Designing a nanobody against a Eubacteriales antibiotic biosynthesis monooxygenase

A tryptophan, the only one in its chain, lies on a helical surface where hydrophobic and charged side chains mingle. That surface belongs to our target, an antibiotic biosynthesis monooxygenase from Eubacteriales, or possibly one domain of it. Every structure and every effect on binding described here comes from computation, and none from experiment.

Target sequence: MCGRGILFNVNENIVKCGLESSYIRFVRDLNRYLLAKYPNFYLGLQLYRDRSIPNVFHVIAAYRDVPGIYAVAPIISKRIGDIYESVWGNSVQRTSIVSFLNSKKINL

Starting nanobody: EVQLVESGGGLVQPGRSLTLSCAASGFTVEDNIMGWYRQAPGKQRELVAAIFMRYKKYADSVKGRFTISRDNAKNSIYLQMNSLRPEDTALYYCAALLIDRSRYYWGQGTQVTVSS

This is the structural model for those sequences.
Amino acid sequence: MCGRGILFNVNENIVKCGLESSYIRFVRDLNRYLLAKYPNFYLGLQLYRDRSIPNVFHVIAAYRDVPGIYAVAPIISKRIGDIYESVWGNSVQRTSIVSFLNSKKINL
Amino acid sequence: EVQLVESGGGLVQPGRSLTLSCAASGFTVEDNIMGWYRQAPGKQRELVAAIFMRYKKYADSVKGRFTISRDNAKNSIYLQMNSLRPEDTALYYCAALLIDRSRYYWGQGTQVTVSS
């Protein structure tokens, strides 16, 4: 079946200087938590660090493109946001760069 | 049924210590975001400390003086409050954010009064 694939979200996370190592450890822990919690929808994340700005990270999360993902994605997104707020608050500033889960059409 | 029961509040002199406890039932503290909040008369409720997995966060006003901890076997969290000040006087609430429900649950609160 053509069209079956993976949906991606990309976030830019600016980490307060000095907290980068504990942030990387947290992302590893968060990835394990989400894989265990949402095995039918969540495929994992990859973490990249900006070459020039060492406290800037890009998080690429992958989800299965299956029935129900668009209903579940906002729920998972809110739960991730709650975890970030509880652990980091203002020490990590999160910005959505790309959200495939909440868009059905992009006019170019 | 979700319940949170705080204990350990009381009247203490400035500079002394106090330990608050919160026993949880109806869910597992290990799997959720747990925290302590406080509300002084005439003020808004504010976060004091939160714990999720091995990660702890504190309000700036209590850093270095207060420690949050969790005992998974007793399904409980604690707040160790050292070097207490009169401005720490408040009603202290145990709170749980049940991640699977995206919902806060609150205890009844336990009063802490720091006075000479």

Numbering is sequential along each chain. At the start, the binder's Ile33 in CDR1 rests on the target's Asp82, Ile83 and Ser86. In CDR2, Phe52 meets target Tyr33, Ile83 and Val87, while Arg54 and Tyr55 engage target Asp29. In CDR3, Asp100 forms salt bridges with target Lys37 and Arg79. Each mutant is made from, and compared with, the best design so far, called the parent.

Mutant 1. Problem: What follows from trimming Ile33 to Val? Solution: Predicted affinity increases. Valine keeps only the contact with target Ser86, giving up Asp82 and Ile83. Elsewhere, the binder's Asp31 backbone gains a hydrogen bond to target Tyr33, and binder Lys57 reaches target Val87 and the Ser86 backbone. The smaller side chain may let neighbouring residues settle closer. This becomes the parent.

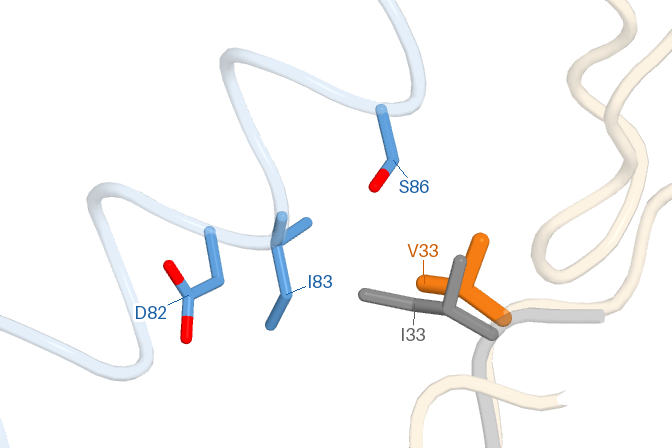
Ile33 to Val, with the old side chain gray, the new one orange, and target Asp82, Ile83 and Ser86 blue. Each close-up shows one of several predicted models, with close polar atoms joined by dashes; the text counts only contacts that most of the models share.

Mutant 2. Problem: What does Ser102 to Arg do in CDR3? Solution: Predicted affinity is far lower. Serine only grazes target Arg79, and the mutant cannot be placed reliably on the target. Crowding or charge repulsion in this parent is possible, but there are no new contacts to check.

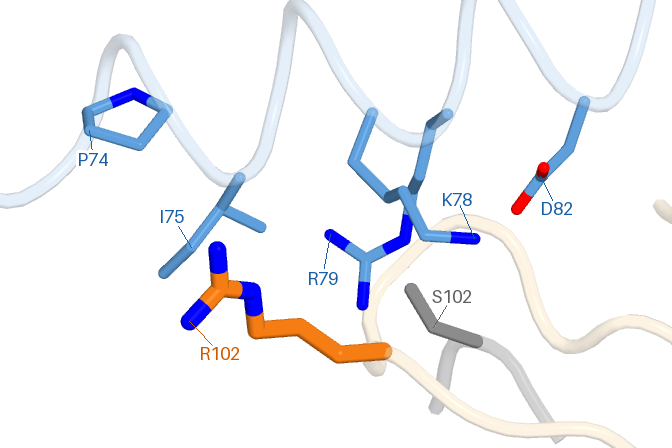
Ser102 to Arg, near target Lys78, Arg79 and Asp82.

Mutant 3. Problem: What if we reverse a CDR2 charge, Arg54 to Glu? Solution: The edit is predicted to be strongly deleterious. Arginine lies against the like-charged target Arg25 but forms a salt bridge with Asp29. No dependable complex emerges with glutamate, perhaps because this parent relies on that bridge.

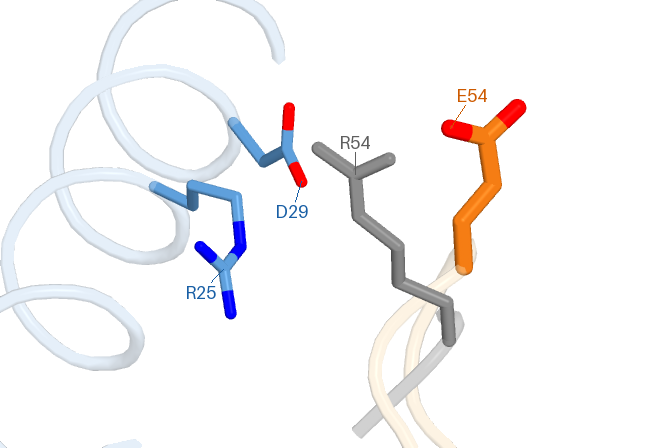
Arg54 to Glu, beside target Arg25 and Asp29.

Mutant 4. Problem: How do Asp31 to Glu in CDR1 and Lys57 to Asn in CDR2 fare together? Solution: They are predicted to be about neutral. Position 31 loses its bond to target Tyr33, and binder Phe52 and Met53 lose some packing. Asparagine bonds to the target backbone at Ser86 and Val87, where lysine uses Glu85 and Ser86, which may compensate. The parent stays.

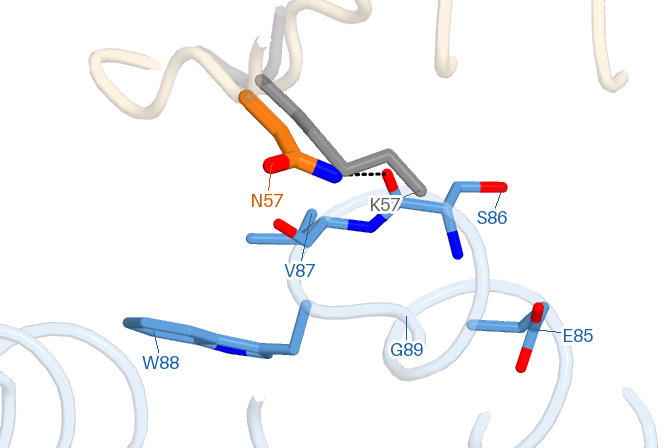
Lys57 to Asn, alongside target Glu85, Ser86 and Val87.

Mutant 5. Problem: What about Arg54 to Glu with Asp100 to Glu? Solution: Predicted affinity decreases sharply. In the parent, these positions form salt bridges with target Asp29 and Lys37, respectively. The mutant's binding mode is uncertain, though the edit at 54, already harmful alone, could account for the loss.

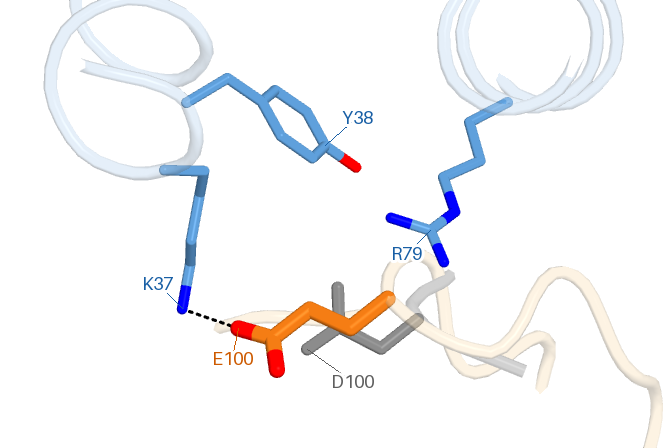
Asp100 to Glu, near target Lys37, Tyr38 and Arg79.

Mutant 6. Problem: How does Ser102 to His compare with the parent? Solution: It is expected to be a much weaker binder. A ring replaces the small serine beside target Arg79, and no trustworthy placement results. Since histidine is mostly uncharged, bulk may be the difficulty it shares with arginine in this parent.

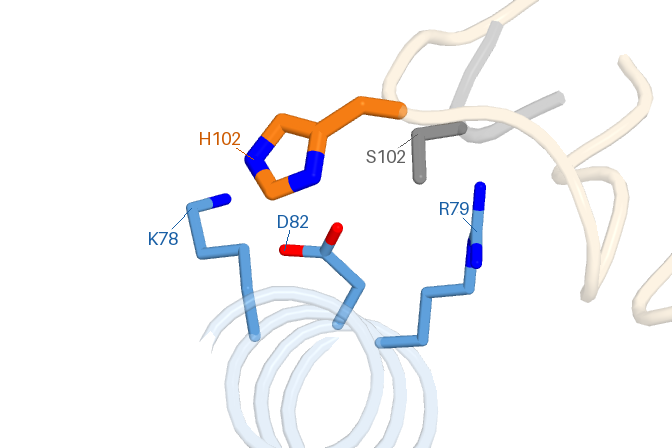
Ser102 to His, with target Lys78, Arg79 and Asp82.

Mutant 7. Problem: What comes of Asp100 to Pro? Solution: Predicted affinity is lower. Aspartate pairs with target Lys37, and its backbone bonds to target Arg79. Proline has no charge or backbone NH and restricts the loop, so it could disturb both, although the mutant's geometry is unresolved.

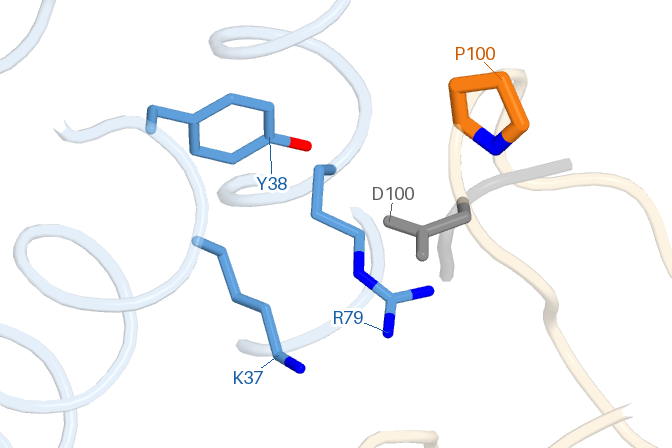
Asp100 to Pro, beside target Lys37, Tyr38 and Arg79.

Mutant 8. Problem: What if we combine Tyr55 to Asn, Ile99 to Trp and Asp100 to Arg? Solution: Predicted affinity is much lower. In the parent, Tyr55 lies against target Phe26, Asp29 and Val87, and Ile99 against target Arg79 and Ile83. Arginine might repel target Lys37, but without a credible complex or separate edits we cannot assign blame.

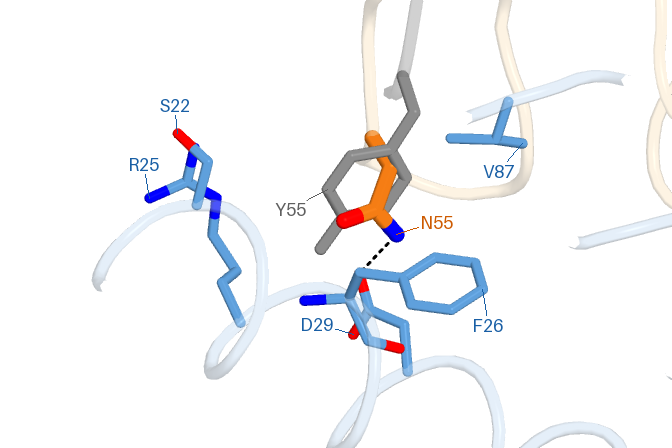
Tyr55 to Asn, among target Arg25, Phe26, Asp29 and Val87.

Mutant 9. Problem: How do Arg54 to Glu, Lys57 to Asn and Ser102 to His add up? Solution: Predicted affinity is about unchanged. Glu54 sits near the like-charged target Asp29, but Asn57 retains contact with target Ser86 and Val87, while His102 touches target Ile75 and hydrogen-bonds to Arg79. Two edits that are costly alone are tolerated here, so effects do not simply add. The parent stays.

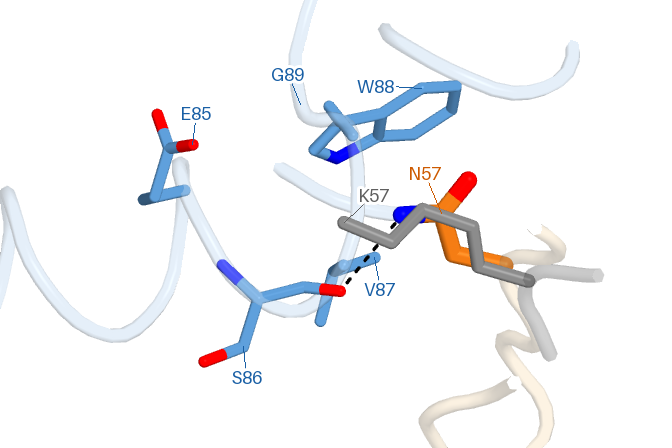
Lys57 to Asn, with target Ser86, Val87 and Trp88.

Mutant 10. Problem: What do Tyr55 to Thr and Asp100 to Glu do together? Solution: Predicted affinity increases greatly. Threonine gives up tyrosine's bonds to the target backbone, but still touches target Phe26 and bonds to Asp29 through both side chain and backbone. Glu100 keeps the bridge to target Lys37 and adds packing against Arg79. Binder Val33 now reaches target Ile83 and Val87, and Phe52 trades target Val87 for Phe26. This suggests a closer fit, though neither edit can take sole credit. Both enter the parent.

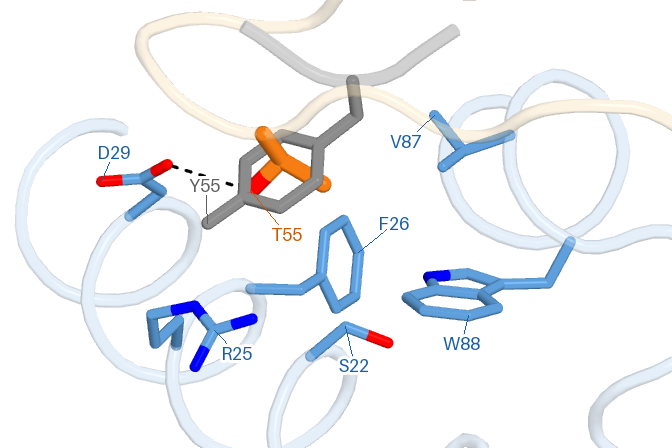
Tyr55 to Thr, among target Phe26, Asp29, Val87 and Trp88.

Mutant 11. Problem: What of Asp31 to Glu, Thr55 to His and Lys57 to Asn? Solution: The set is predicted to be strongly deleterious. Glu31 finds no lasting partner, and Asn57 exchanges packing for a bond to the target's Val87 backbone. His55 lacks threonine's backbone bond to target Asp29. Binder Phe52 loses target Asp29 and Leu30, and Val33 loses target Ile83, so the ring may wedge the surfaces apart.

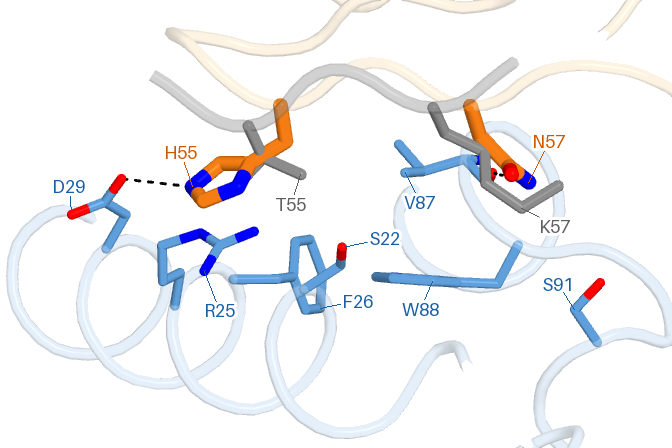
Thr55 to His and Lys57 to Asn, near target Phe26, Asp29, Val87 and Trp88.

Mutant 12. Problem: How does Ser102 to His fare in the present parent? Solution: Predicted affinity decreases. Serine now hydrogen-bonds to target Asp82. Histidine touches and bonds to both Asp82 and Lys78 of the target, while binder Phe52 loses target Leu30. The richer local contacts do not explain the decline.

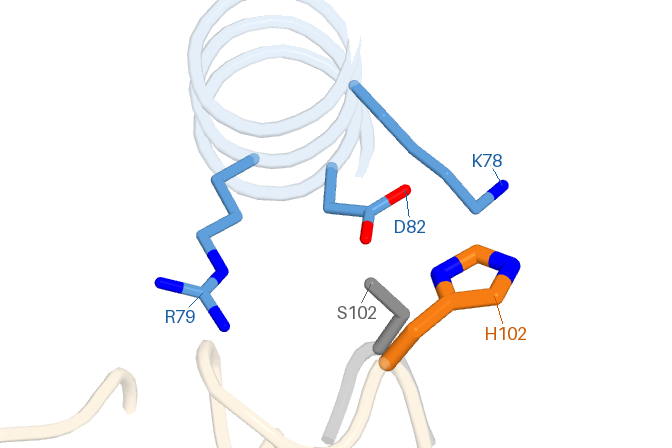
Ser102 to His, beside target Lys78, Arg79 and Asp82.

Mutant 13. Problem: What happens with Arg54 to Glu, Lys57 to Asn and, in CDR3, Arg103 to Lys? Solution: This is expected to be a stronger binder. Arg54 no longer has its salt bridge and sits near target Arg32. Glutamate keeps the backbone bond to target Asp29 and plausibly relieves that repulsion. Asn57 stays against target Trp88 and adds a bond to the Val87 backbone, while binder Ala50 and Phe52 gain contact with that valine. Neither residue at 103 has a steady partner. All three edits carry forward.

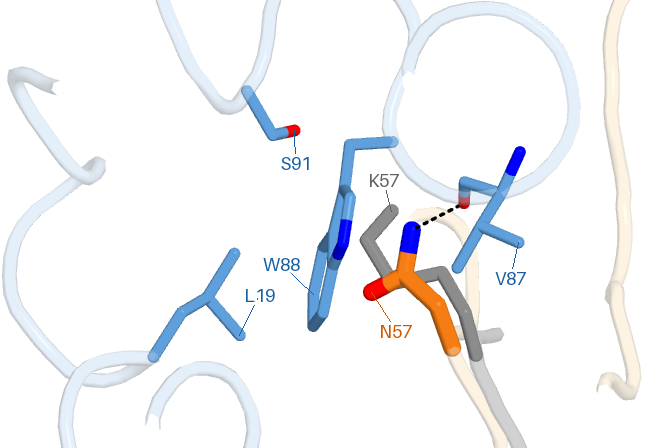
Lys57 to Asn, near target Leu19, Val87 and Trp88.

Mutant 14. Problem: What if CDR3 turns more positive, with Glu100 to Lys and Ser102 to Arg? Solution: The pair is predicted to be roughly neutral. Position 100 loses its salt bridge to target Lys37 but still holds Arg79. Arg102 turns a hydrogen bond with target Asp82 into a salt bridge, despite nearby Lys78. One bridge may offset the other, and the parent stays.

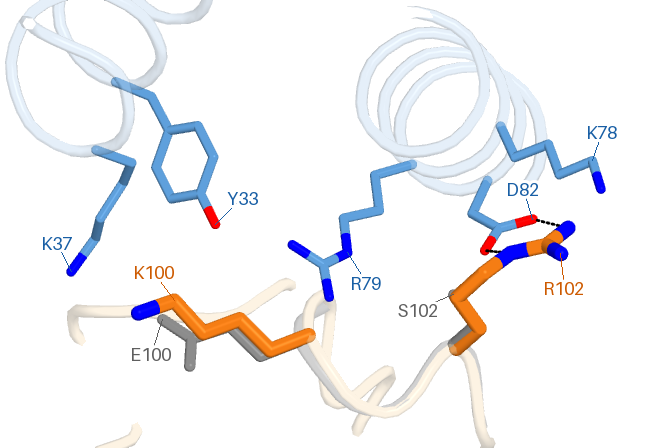
Glu100 to Lys and Ser102 to Arg, with target Lys37, Lys78, Arg79 and Asp82.

Mutant 15. Problem: What do we get from Thr55 to Asn with Leu97 to Tyr in CDR3? Solution: Predicted affinity is far lower. Position 55 loses its contact with target Trp88 and its backbone bond to Asp29. Tyr97 bonds to target Asp82 and trades Ser86 for Ile83, while binder Ser102 loses its own bond to Asp82. The new hydrogen bonds apparently do not repay the disturbed fit.

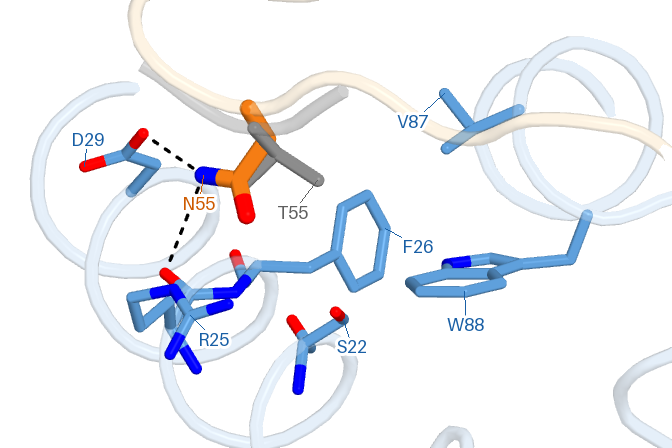
Thr55 to Asn, among target Phe26, Asp29 and Trp88.

Mutant 16. Problem: How about Ala50 to Asp in CDR2, with Leu97 to Tyr and Glu100 to Gln? Solution: Predicted affinity decreases steeply. In the parent, Ala50 touches target Val87, Leu97 rests on target Asp82 and Ser86, and Glu100 pairs with target Lys37. Burying a charge against valine could be costly, but with no reliable structure this remains conjecture.

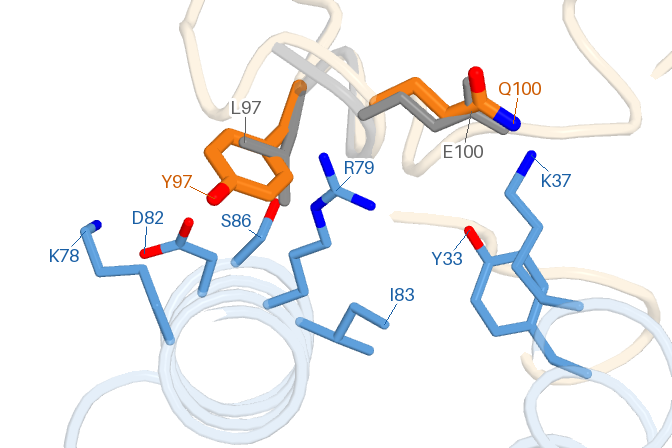
Glu100 to Gln and Leu97 to Tyr, laid onto the parent's pose near target Lys37, Arg79, Asp82 and Ser86.

Mutant 17. Problem: What follows from Phe52 to Trp, Thr55 to Tyr and Ile99 to Tyr? Solution: We expect a much weaker binder. Trp52 keeps phenylalanine's partners, but Tyr55 loses target Trp88, and Tyr99 leaves target Tyr33 and Ile83 for Lys37. The nanobody shifts, and its Val33 and Ala50 lose target Val87, suggesting too much combined bulk.

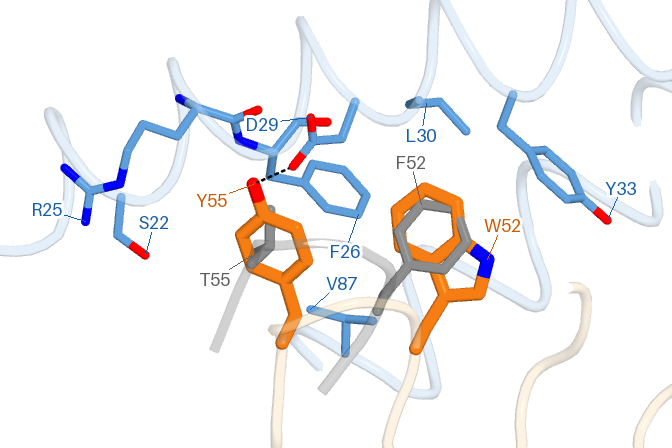
Phe52 to Trp and Thr55 to Tyr, near target Phe26, Asp29, Leu30 and Tyr33.

Mutant 18. Problem: What results from Glu54 to Asp, Thr55 to Tyr and Glu100 to Asp? Solution: Predicted affinity is much lower. Asp54 loses the backbone bond to target Asp29, and Asp100 the bridge to target Lys37. Tyr55 leans on target Arg25 instead of Trp88, while binder Val33 and Ala50 lose hydrophobic contacts. Again, a ring at 55 may hinder close approach.

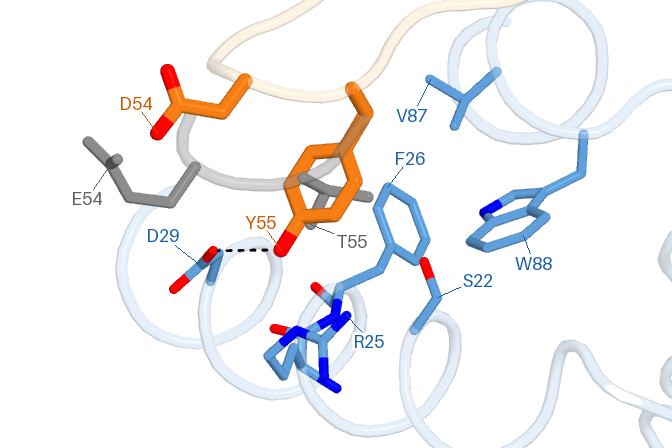
Thr55 to Tyr and Glu54 to Asp, beside target Arg25, Phe26 and Asp29.

The best design is mutant 13, with far higher predicted affinity than the start. It carries Ile33 to Val, Arg54 to Glu, Tyr55 to Thr, Lys57 to Asn, Asp100 to Glu and Arg103 to Lys.

Final nanobody: EVQLVESGGGLVQPGRSLTLSCAASGFTVEDNVMGWYRQAPGKQRELVAAIFMETKNYADSVKGRFTISRDNAKNSIYLQMNSLRPEDTALYYCAALLIERSKYYWGQGTQVTVSS

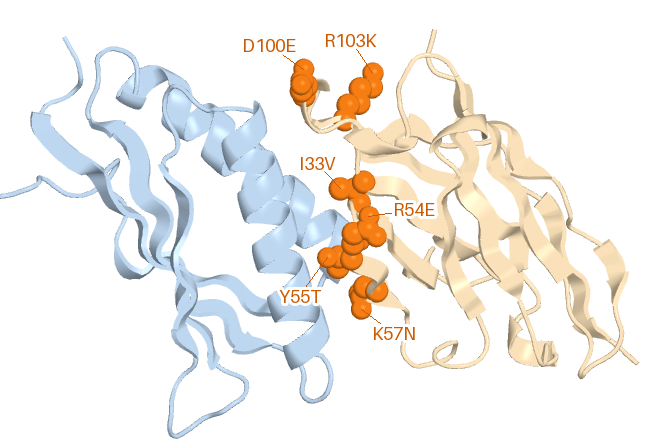
The final complex, with the target pale blue, the binder pale orange, and side chains that differ from the start as orange spheres.

What, then, does this target want? The predictions favor a compact hydrophobic centre. Binder Phe52 spans target Phe26, Leu30, Tyr33, Ile83 and Val87, supported by the small Val33 and Ala50 and the aliphatic Leu97 and Ile99 of the binder. Around it they favor threonine at 55, bonding to target Asp29, and glutamate at 100, reaching target Lys37 and Arg79. Glu54 and Asn57 are favored as part of a set, once threonine and glutamate hold 55 and 100.

The predictions argue against replacing Thr55, adding aromatic bulk at the centre or placing a charge at 50, though all of that evidence comes from combined edits. They also disfavor proline at 100, reversing the charge at 54 by itself while it bridges to target Asp29, and enlarging Ser102 without accompanying changes.